# A minibinder for an AIG2-like domain from Oryzomicrobium

The surface this binder covers consists of an alanine-rich helix, neighbouring strands and their loops. It belongs to a gamma-glutamylcyclotransferase AIG2-like domain-containing protein from Oryzomicrobium, which the 65-residue binder meets mainly through its first and third helices. All structures and binding outcomes here are computed, and none has been tested experimentally.

Target sequence: MTPPPLAPSSPRLRVFAYGSLMNPASAERALQRPLTAHEVQAVELPGYVRVWDSRHRVFSEQLGRESDAAFLNLAEAPGETVNGMLYTVSGAELARLAAREKGYAAVDVGPALGFAAAEPVWTFIDRRGLGDGADCIFLEAYEAKVLSACAPLGEAFLARYRATTRTPAAQLPRVPGAYRFVDPVQRSLT

Starting binder: MSIVQILTFMFELHEEIMAGDKEAQEKTFKELQDFVKEALKTASEEDKKNILETFEVIAKYYREN

Predicted structure:
């Protein structure tokens, strides 16, 4: 006699973070609650690479003015993989994250990670890219924030971050110093 | 399952907002409202709370955009 099947758990909602939210502390701040160990997992996402081609408006303290800046994004890349962090979230939490991702499309990458259709894994991709790239800068403080996100995840994770991130375009001026998003919604959620 | 479909409506609404398609936005939000009304009829008390909290976030987002 076969044992009775275990009752299925409620569908789990997940988000794949590939930028500054890879730091679990940053994710806890964004979610406004602590995360348990079962809600946090390092993963490798097939079919994508990390690229510096999402464009957002910032105020740069070094420049003393507003500028567009290049931020991390994902690009489809068959045969490649990208590392990142998987967080388990509620529906309301995922909706709040999505609301701050103006200009990003939500993409279900669950199948690529081996999850069933009822267990989506959402990530946010900017399908617009840099456009012509004019007057776009590279923020050293944002890069440092992302690298700090990788540090507590260990040397192996950092090595994978570097191996799965394409270098930013060489013509982007590198600008040090503090910055803030011009859009208050982006500022208030970081 | 209901939360997944609710979020799918939000992602559709988000793209319609970015495209400036007001007619599509109104249709999508109406469909979301109808889906939520139906889902609440059979939801457990815990599921009702999750559904309503998620819907309120989406409604606020739509109202602000």
């Amino acid at each position: 006699m076969t044992p009775p099947p275990l009752a299925p758990s409620s569908p789990r909602l997940r988000v794949f973070a590939y930028g500054s939210l890879m730091n679990p502390a940053s994710a806890e701040r964004a979610l406004q609650r602590p995360l348990t160990a079962h809600e946090v997992q390092a993963v490798e996402l097939p079919g994508y690479v990390r690229v510096w081609d999402s464009r957002h408006r910032v105020f740069s303290e070094q420049l003393g003015r507003e500028s567009d800046a290049a931020f991390l994004n994902l690009a489809e890349a068959p045969g490649e993989t990208v590392n990142g962090m998987l967080y388990t979230v509620s529906g309301a939490e995922l909706a709040r994250l999505a609301a701050r991702e103006k200009g990003y499309a939500a993409v279900d990458v669950g199948p690529a990670l081996g999850f069933a259709a009822a267990e989506p894994v959402w990530t946010f991709i900017d399908r617009r890219g840099l456009g012509d790239g004019a007057d776009c800068i590279f923020l050293e403080a944002y890069e440092a924030k992302v690298l700090s996100a990788c540090a507590p995840l260990g040397e192996a994770f950092l090595a994978r971050y570097r191996a799965t991130t394409r270098t930013p375009a060489a013509q982007l001026p590198r600008v040090p110093g503090a910055y803030r998003f011009v859009d208050p919604v982006q500022r208030s959620l970081t | 399952m209901s939360i997944v479909q609710i979020l799918t409506f939000m992602f559709e609404l988000h793209e319609e907002i970015m495209a400036g398609d007001k007619e599509a936005q109104e249709k999508t939000f109406k469909e979301l409202q109808d889906f939520v009304k139906e889902a609440l009829k059979t939801a457990s008390e815990e599921d009702k709370k999750n559904i309503l909290e998620t819907f309120e976030v989406i409604a606020k987002y739509y109202r602000e955009n």

Each trial modifies the working design, the best so far. Residues belong to the binder unless assigned to the target.

## The first helix and its surroundings

Problem 1. His14 hydrogen-bonds to the backbone of target Tyr104, and Glu53 grazes target Ala92. Is predicted binding lost with H14F and E53D?

Solution. No, it gains greatly, and both substitutions are kept. Phe14 packs on target Ala98 and Ala99, while Met10 loses the latter contact. Asp53 still only grazes. Small alanines plausibly leave room for an aromatic ring, though this trial cannot divide the credit.

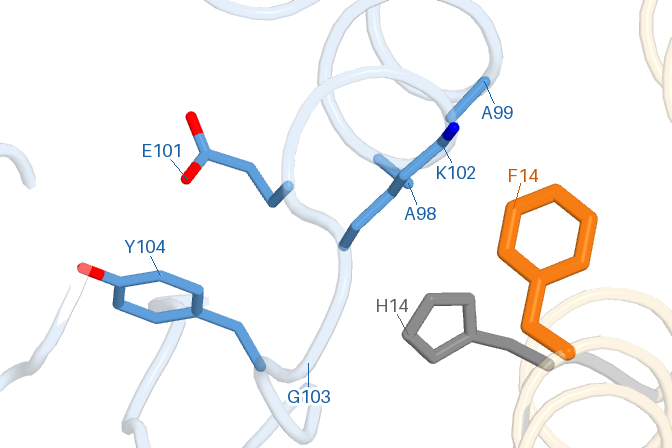
H14F near target Ala98, Ala99 and Tyr104, with the old side chain gray, the new one orange and target residues blue. Here and below, any dashes link polar atoms that lie close in one sampled model; the text goes by what most predictions agree on, which may be fewer bonds.

Problem 2. Met18 brushes target Gly103. How does M18T affect recognition of the target?

Solution. Predicted recognition improves, so Thr18 stays. It makes no steady contact, but the binder shifts: Thr8 reaches target Pro120, and Phe11 packs on target Ala98 and Phe124, while Val4, Leu7 and Met10 lose some packing. The shorter side chain may permit a better seating.

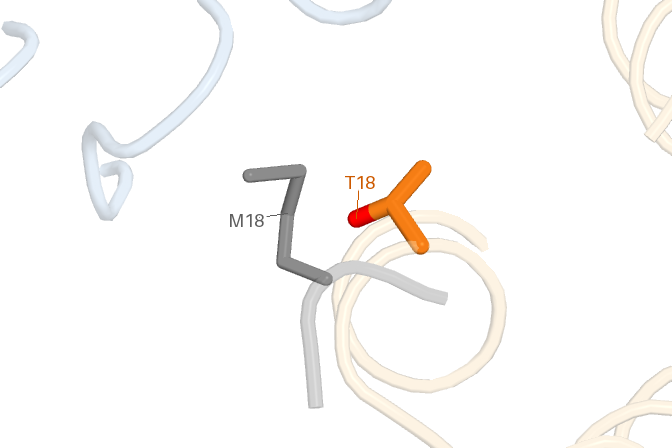
M18T, with the old binder laid onto the new pose and no target residue close enough to draw.

Problem 3. Glu15 packs on target Ala106 and hydrogen-bonds to its backbone. Thr54 packs on target Gly91 and bonds to the backbone of target Ala92. Do E15W and T54M compromise binding?

Solution. No, the variant is predicted to match the working design, which stands. Trp15 covers target Ala98, Glu101, Ala106 and Phe124, and Met54 packs on target Gly91 and Ala92. Added packing may merely offset the lost hydrogen bonds.

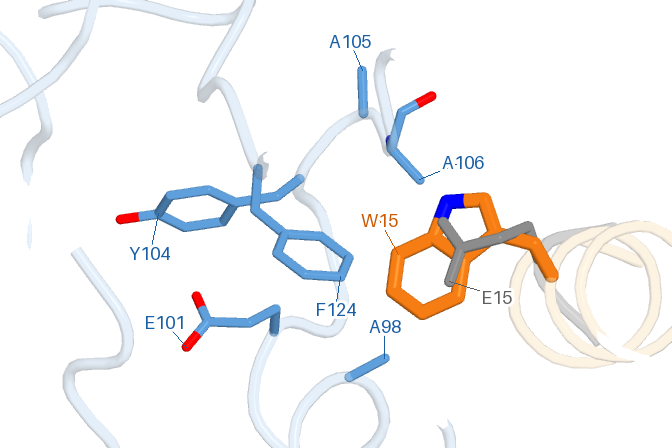
E15W among target Ala98, Glu101, Ala106 and Phe124.

## The binder's ends and the target's first loop

Problem 4. Val4 lightly touches target Leu13, Pro120 and their neighbours, and Asn65 grazes target Lys102. Is binding lost with V4A and N65Y?

Solution. Yes, predicted binding declines sharply, and both are dropped. Neither new residue holds a contact. The binder moves, separating Thr8 from target Pro120, Glu12 from target Trp122 and Phe14 from target Ala95. Light contacts may help position the binder, but either substitution could be responsible.

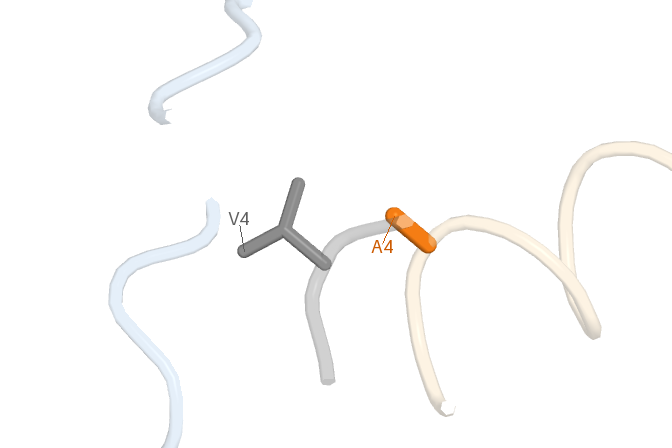
V4A, with the old binder laid onto the new pose and no target residue within drawing range.

Problem 5. Ile3 packs on target Pro11, and Asn65 skims target Lys102. What do I3V and N65S do to recognition?

Solution. Modelled recognition suffers badly, so neither is kept. Val3 retains its contact and Ser65 has no steady one. The pose shifts, costing packing on target Pro120, Trp122 and Phe124. Replacing Asn65 is common to this trial and the previous one, which makes it a suspect without isolating it.

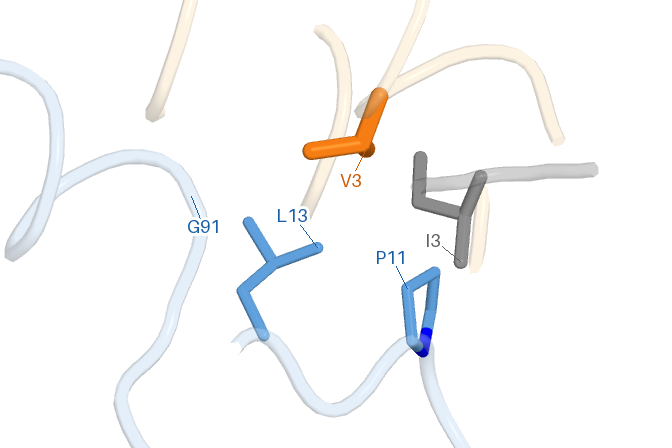
I3V near target Pro11, Leu13 and Gly91, with the old binder laid onto the new pose.

Problem 6. Glu46 hydrogen-bonds to the side chain and backbone of target Ser10, while Asn50 grazes target Ser10 and Pro11. Do E46K and N50Q compromise binding?

Solution. Yes, severely in the prediction, and the pair is discarded. Gln50 packs on target Ser10 and bonds to the backbone of target Ser9. Lys46, however, gives up the glutamate's bonds and brings positive charge near target Arg12, a likely repulsion. Glu15 also loses its backbone bond.

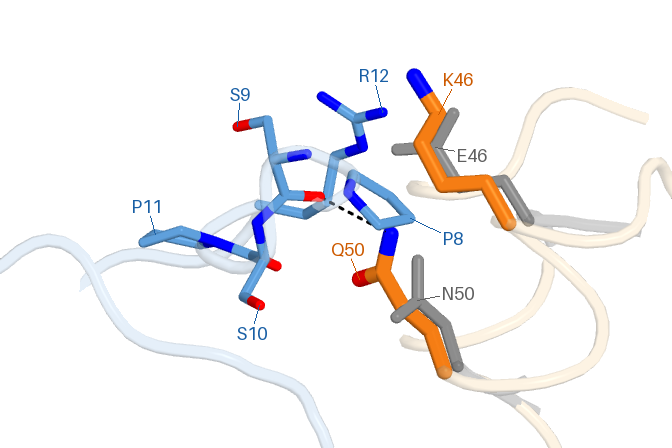
E46K and N50Q beside target Ser9, Ser10 and Arg12.

## The alanine-rich helix and adjacent strands

Problem 7. Phe14 packs on target Ala95, Ala98 and Ala99, and Val57 on target Ala92, Ala95 and Arg96. Is binding lost with F14I and V57W?

Solution. Yes, computed binding falls steeply, and the working design stands. Ile14 reaches only target Ala98, while Trp57 lies on target Ala95, Arg96 and Ala99. The binder shifts and loses packing on target Leu94, Pro120 and Trp122. Shrinking one side chain while enlarging the other may tilt it.

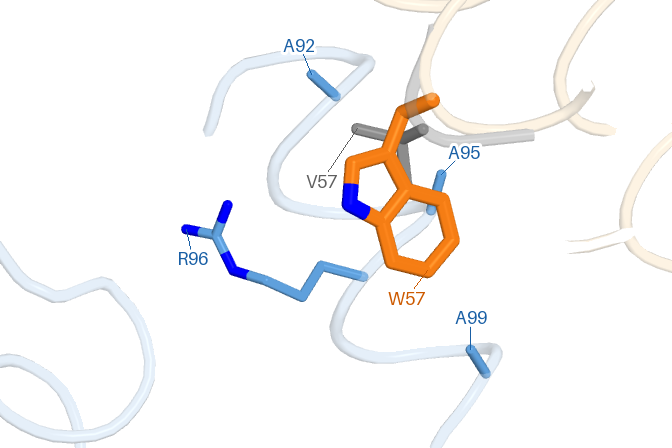
V57W against target Ala92, Ala95, Arg96 and Ala99.

Problem 8. Glu15 packs on target Ala106 and bonds to its backbone. How does E15M affect recognition?

Solution. Recognition is predicted to improve, and Met15 is carried forward. It keeps the packing without the hydrogen bond, and Ile3 gains contact with target Arg12. Burying a charge is costly, so a slim, neutral side chain may suit this largely nonpolar spot.

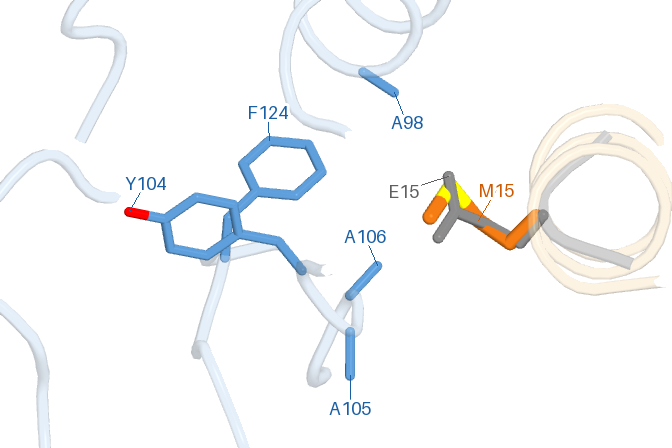
E15M near target Ala98, Ala106 and Phe124.

Problem 9. Val57 rests on target Ala92, Ala95 and Arg96. Does V57E compromise binding?

Solution. No, it roughly matches the working design in the model, and Val57 stays. Glu57 forms a salt bridge with target Arg96 but gives up target Ala95, and Ile3 leaves target Arg12. The charge pair probably just repays the lost packing.

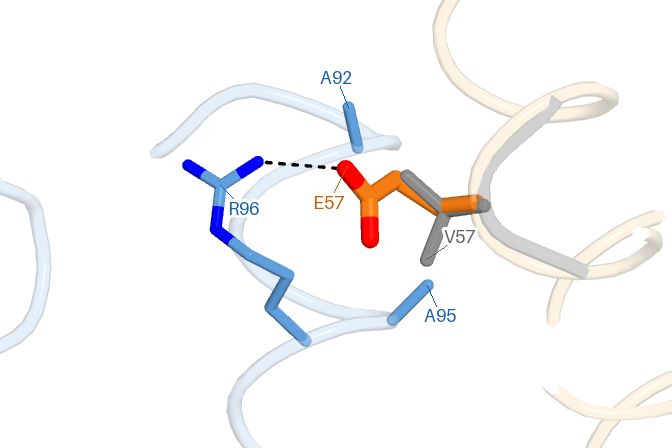
V57E beside target Ala92, Ala95 and Arg96.

Problem 10. Leu7 packs on target Leu13, and Lys49 grazes target Pro8 and Ser9. Is binding lost with L7W and K49M?

Solution. Yes, predicted binding declines drastically, and both are rejected. The variant cannot be placed reliably, so its contacts are unknown. Tryptophan may be too bulky between target Leu13 and the helix, although K49M could contribute.

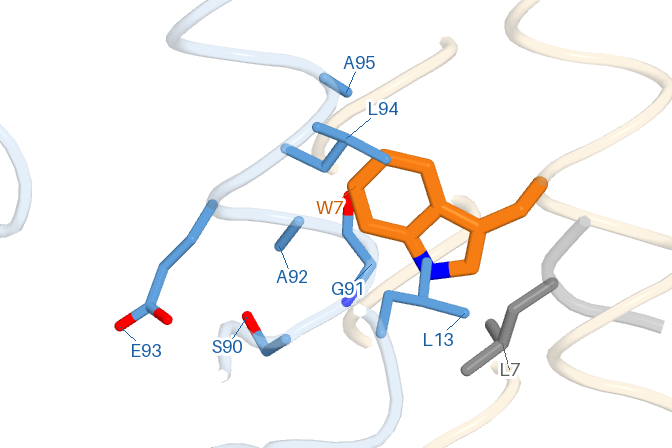
L7W near target Leu13, Gly91 and Leu94, with the variant laid onto the earlier design's pose.

Problem 11. Thr54 packs on target Gly91 and bonds to the backbone of target Ala92. What does T54M alone do to recognition?

Solution. Computed recognition looks essentially the same, so Thr54 remains. Met54 spreads over target Gly91, Ala92 and Ala95, while Ile3 loses target Arg12. Broader nonpolar contact appears to be an even exchange for the hydrogen bond.

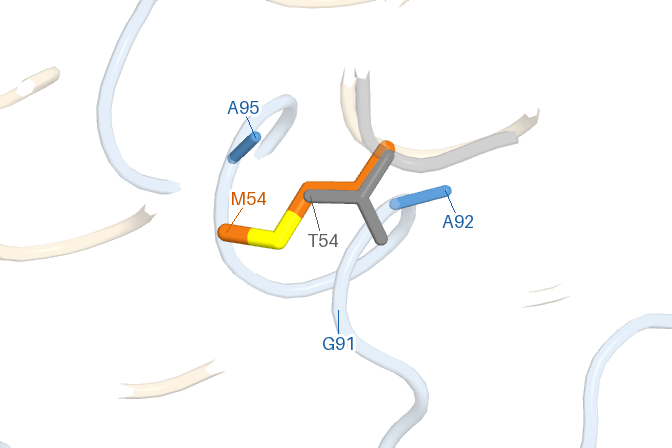
T54M against target Gly91, Ala92 and Ala95.

Problem 12. Met15 packs on target Ala106. Does M15Q compromise binding?

Solution. No, the two are predicted to be about equal, and Met15 stays. Gln15 keeps that packing, though Phe14 loses target Ala99. Glutamine is polar but uncharged, suggesting that Met15's advantage over glutamate comes more from neutrality than hydrophobicity.

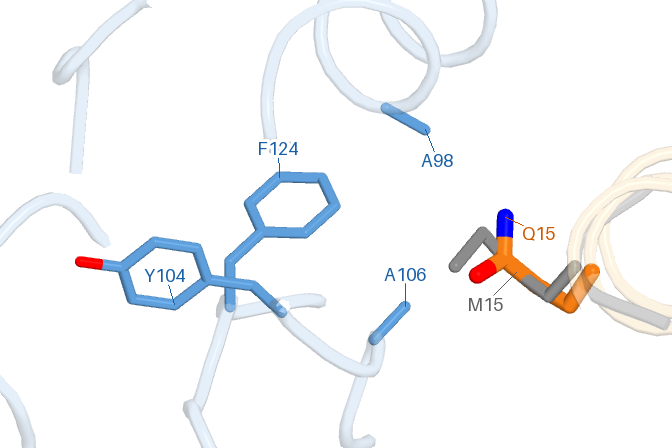
M15Q near target Ala98, Ala106 and Phe124.

Problem 13. Glu12 packs on target Trp122. Is binding lost with E12R?

Solution. Yes, modelled binding drops heavily, and Glu12 is retained. Arg12 of the binder finds no steady partner. The pose shifts, drawing Leu7 and Met10 onto the target helix while Ile3, Thr8 and Phe11 lose contacts. Lost packing on the tryptophan, or the reversed charge, may unseat the binder.

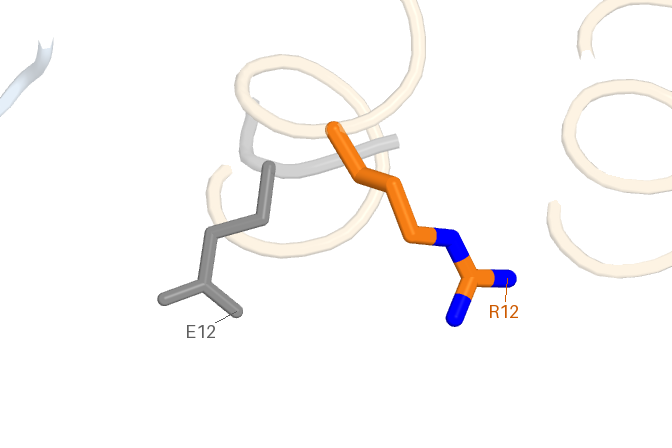
E12R, with the old binder laid onto the new pose and no target residue near enough to show.

## Across both contacting helices

Problem 14. Met15 packs on target Ala106, and Asp53 now hydrogen-bonds to target Ser9. How do M15Q and D53E affect recognition?

Solution. Predicted recognition is essentially unchanged, and neither is adopted. Gln15 packs on target Ala106 and bonds to its backbone, while Glu53 loses its bond and only brushes target Ala92. Since M15Q alone is also neutral, restoring Glu53 seems to cost little, pointing to Phe14 as the source of the first trial's gain.

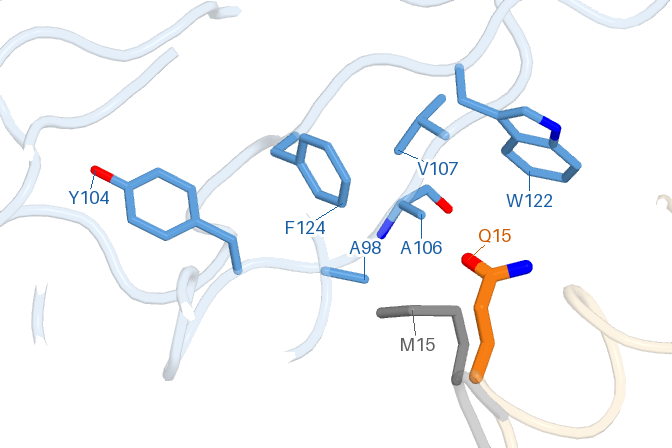
M15Q near target Tyr104, Ala106, Trp122 and Phe124.

Problem 15. Ile58 only just reaches target Ala95. Does I58V compromise binding?

Solution. Yes, the predicted loss is large, so Ile58 stays. Val58 makes the same slight contact, yet the binder shifts, with Leu7 trading target Leu13 for target Leu94 and Ala95, and Thr8 leaving target Pro120. The contacts at position 58 do not explain this; isoleucine may support the binder's own helix packing.

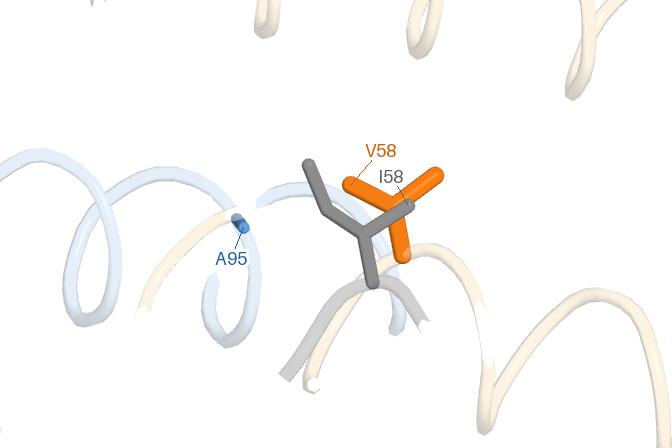
I58V beside target Ala95.

Problem 16. Met15 packs on target Ala106, and Tyr61 on target Ala99. Is binding lost with M15E and Y61R?

Solution. Yes, computed binding declines greatly, and both are set aside. Glu15 still packs on target Ala106, but Arg61 hardly reaches target Ala99. Restoring glutamate undoes an earlier gain, and losing the ring's packing probably adds to the cost.

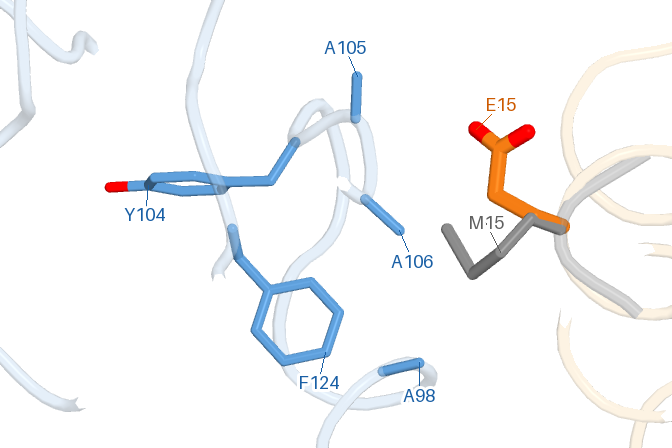
M15E near target Ala98, Ala106 and Phe124.

Problem 17. Phe14 spans target Ala95, Ala98 and Ala99. What does F14V do to recognition?

Solution. Recognition suffers in the prediction, and Phe14 is kept. Val14 only skims target Ala98, Glu101, Gly103 and Tyr104, and the shifted binder loses packing on target Arg12, Pro120 and Trp122. Valine seems too short to cover the alanines.

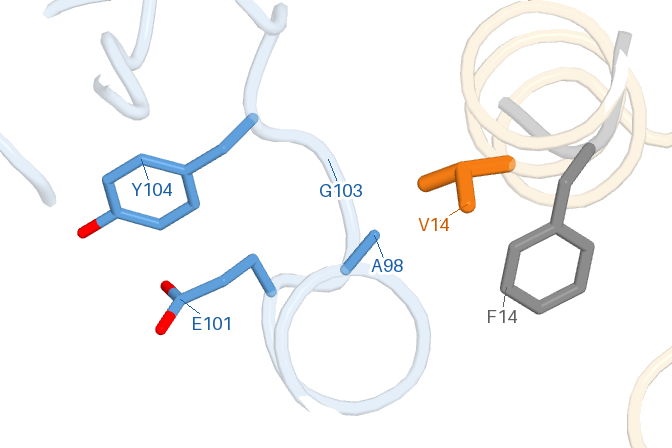
F14V near target Ala98, Glu101, Gly103 and Tyr104, with the old binder laid onto the new pose.

## What this target wants from a binder

The best design comes from trial 8 and carries H14F, E15M, M18T and E53D. Its interface is confidently modelled, and its predicted binding is far better than the starting binder's.

Final binder: MSIVQILTFMFELFMEITAGDKEAQEKTFKELQDFVKEALKTASEEDKKNILDTFEVIAKYYREN

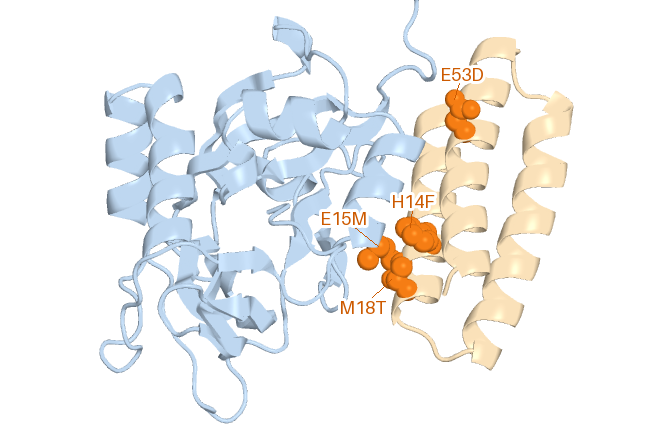
The final complex, with the target pale blue, the binder pale orange and side chains that differ from the start as orange spheres.

The predictions favor a nonpolar centre on the first helix: Phe14 over the target's alanines, Phe11 between its helix and strands, and Leu7 on target Leu13. Around it, they favor glutamate at 12 against target Trp122, uncharged methionine or glutamine at 15, and threonine over methionine at 18.

On the third helix, the favored design has Glu46 paired with target Ser10 and Arg12, Ile58 behind the interface, and Tyr61 on target Ala99. There is latitude for aspartate or glutamate at 53, threonine or methionine at 54, and valine or glutamate at 57.

The predictions argue against arginine at 12 and valine at 14 or 58. With less certainty, because the substitutions come in pairs, they also discourage tryptophan at 7 or 57, positive charge at 46 or 61, shortening Ile3 or Val4, and replacing Asn65. Many of the setbacks move the whole binder, so even a residue with little target contact deserves care.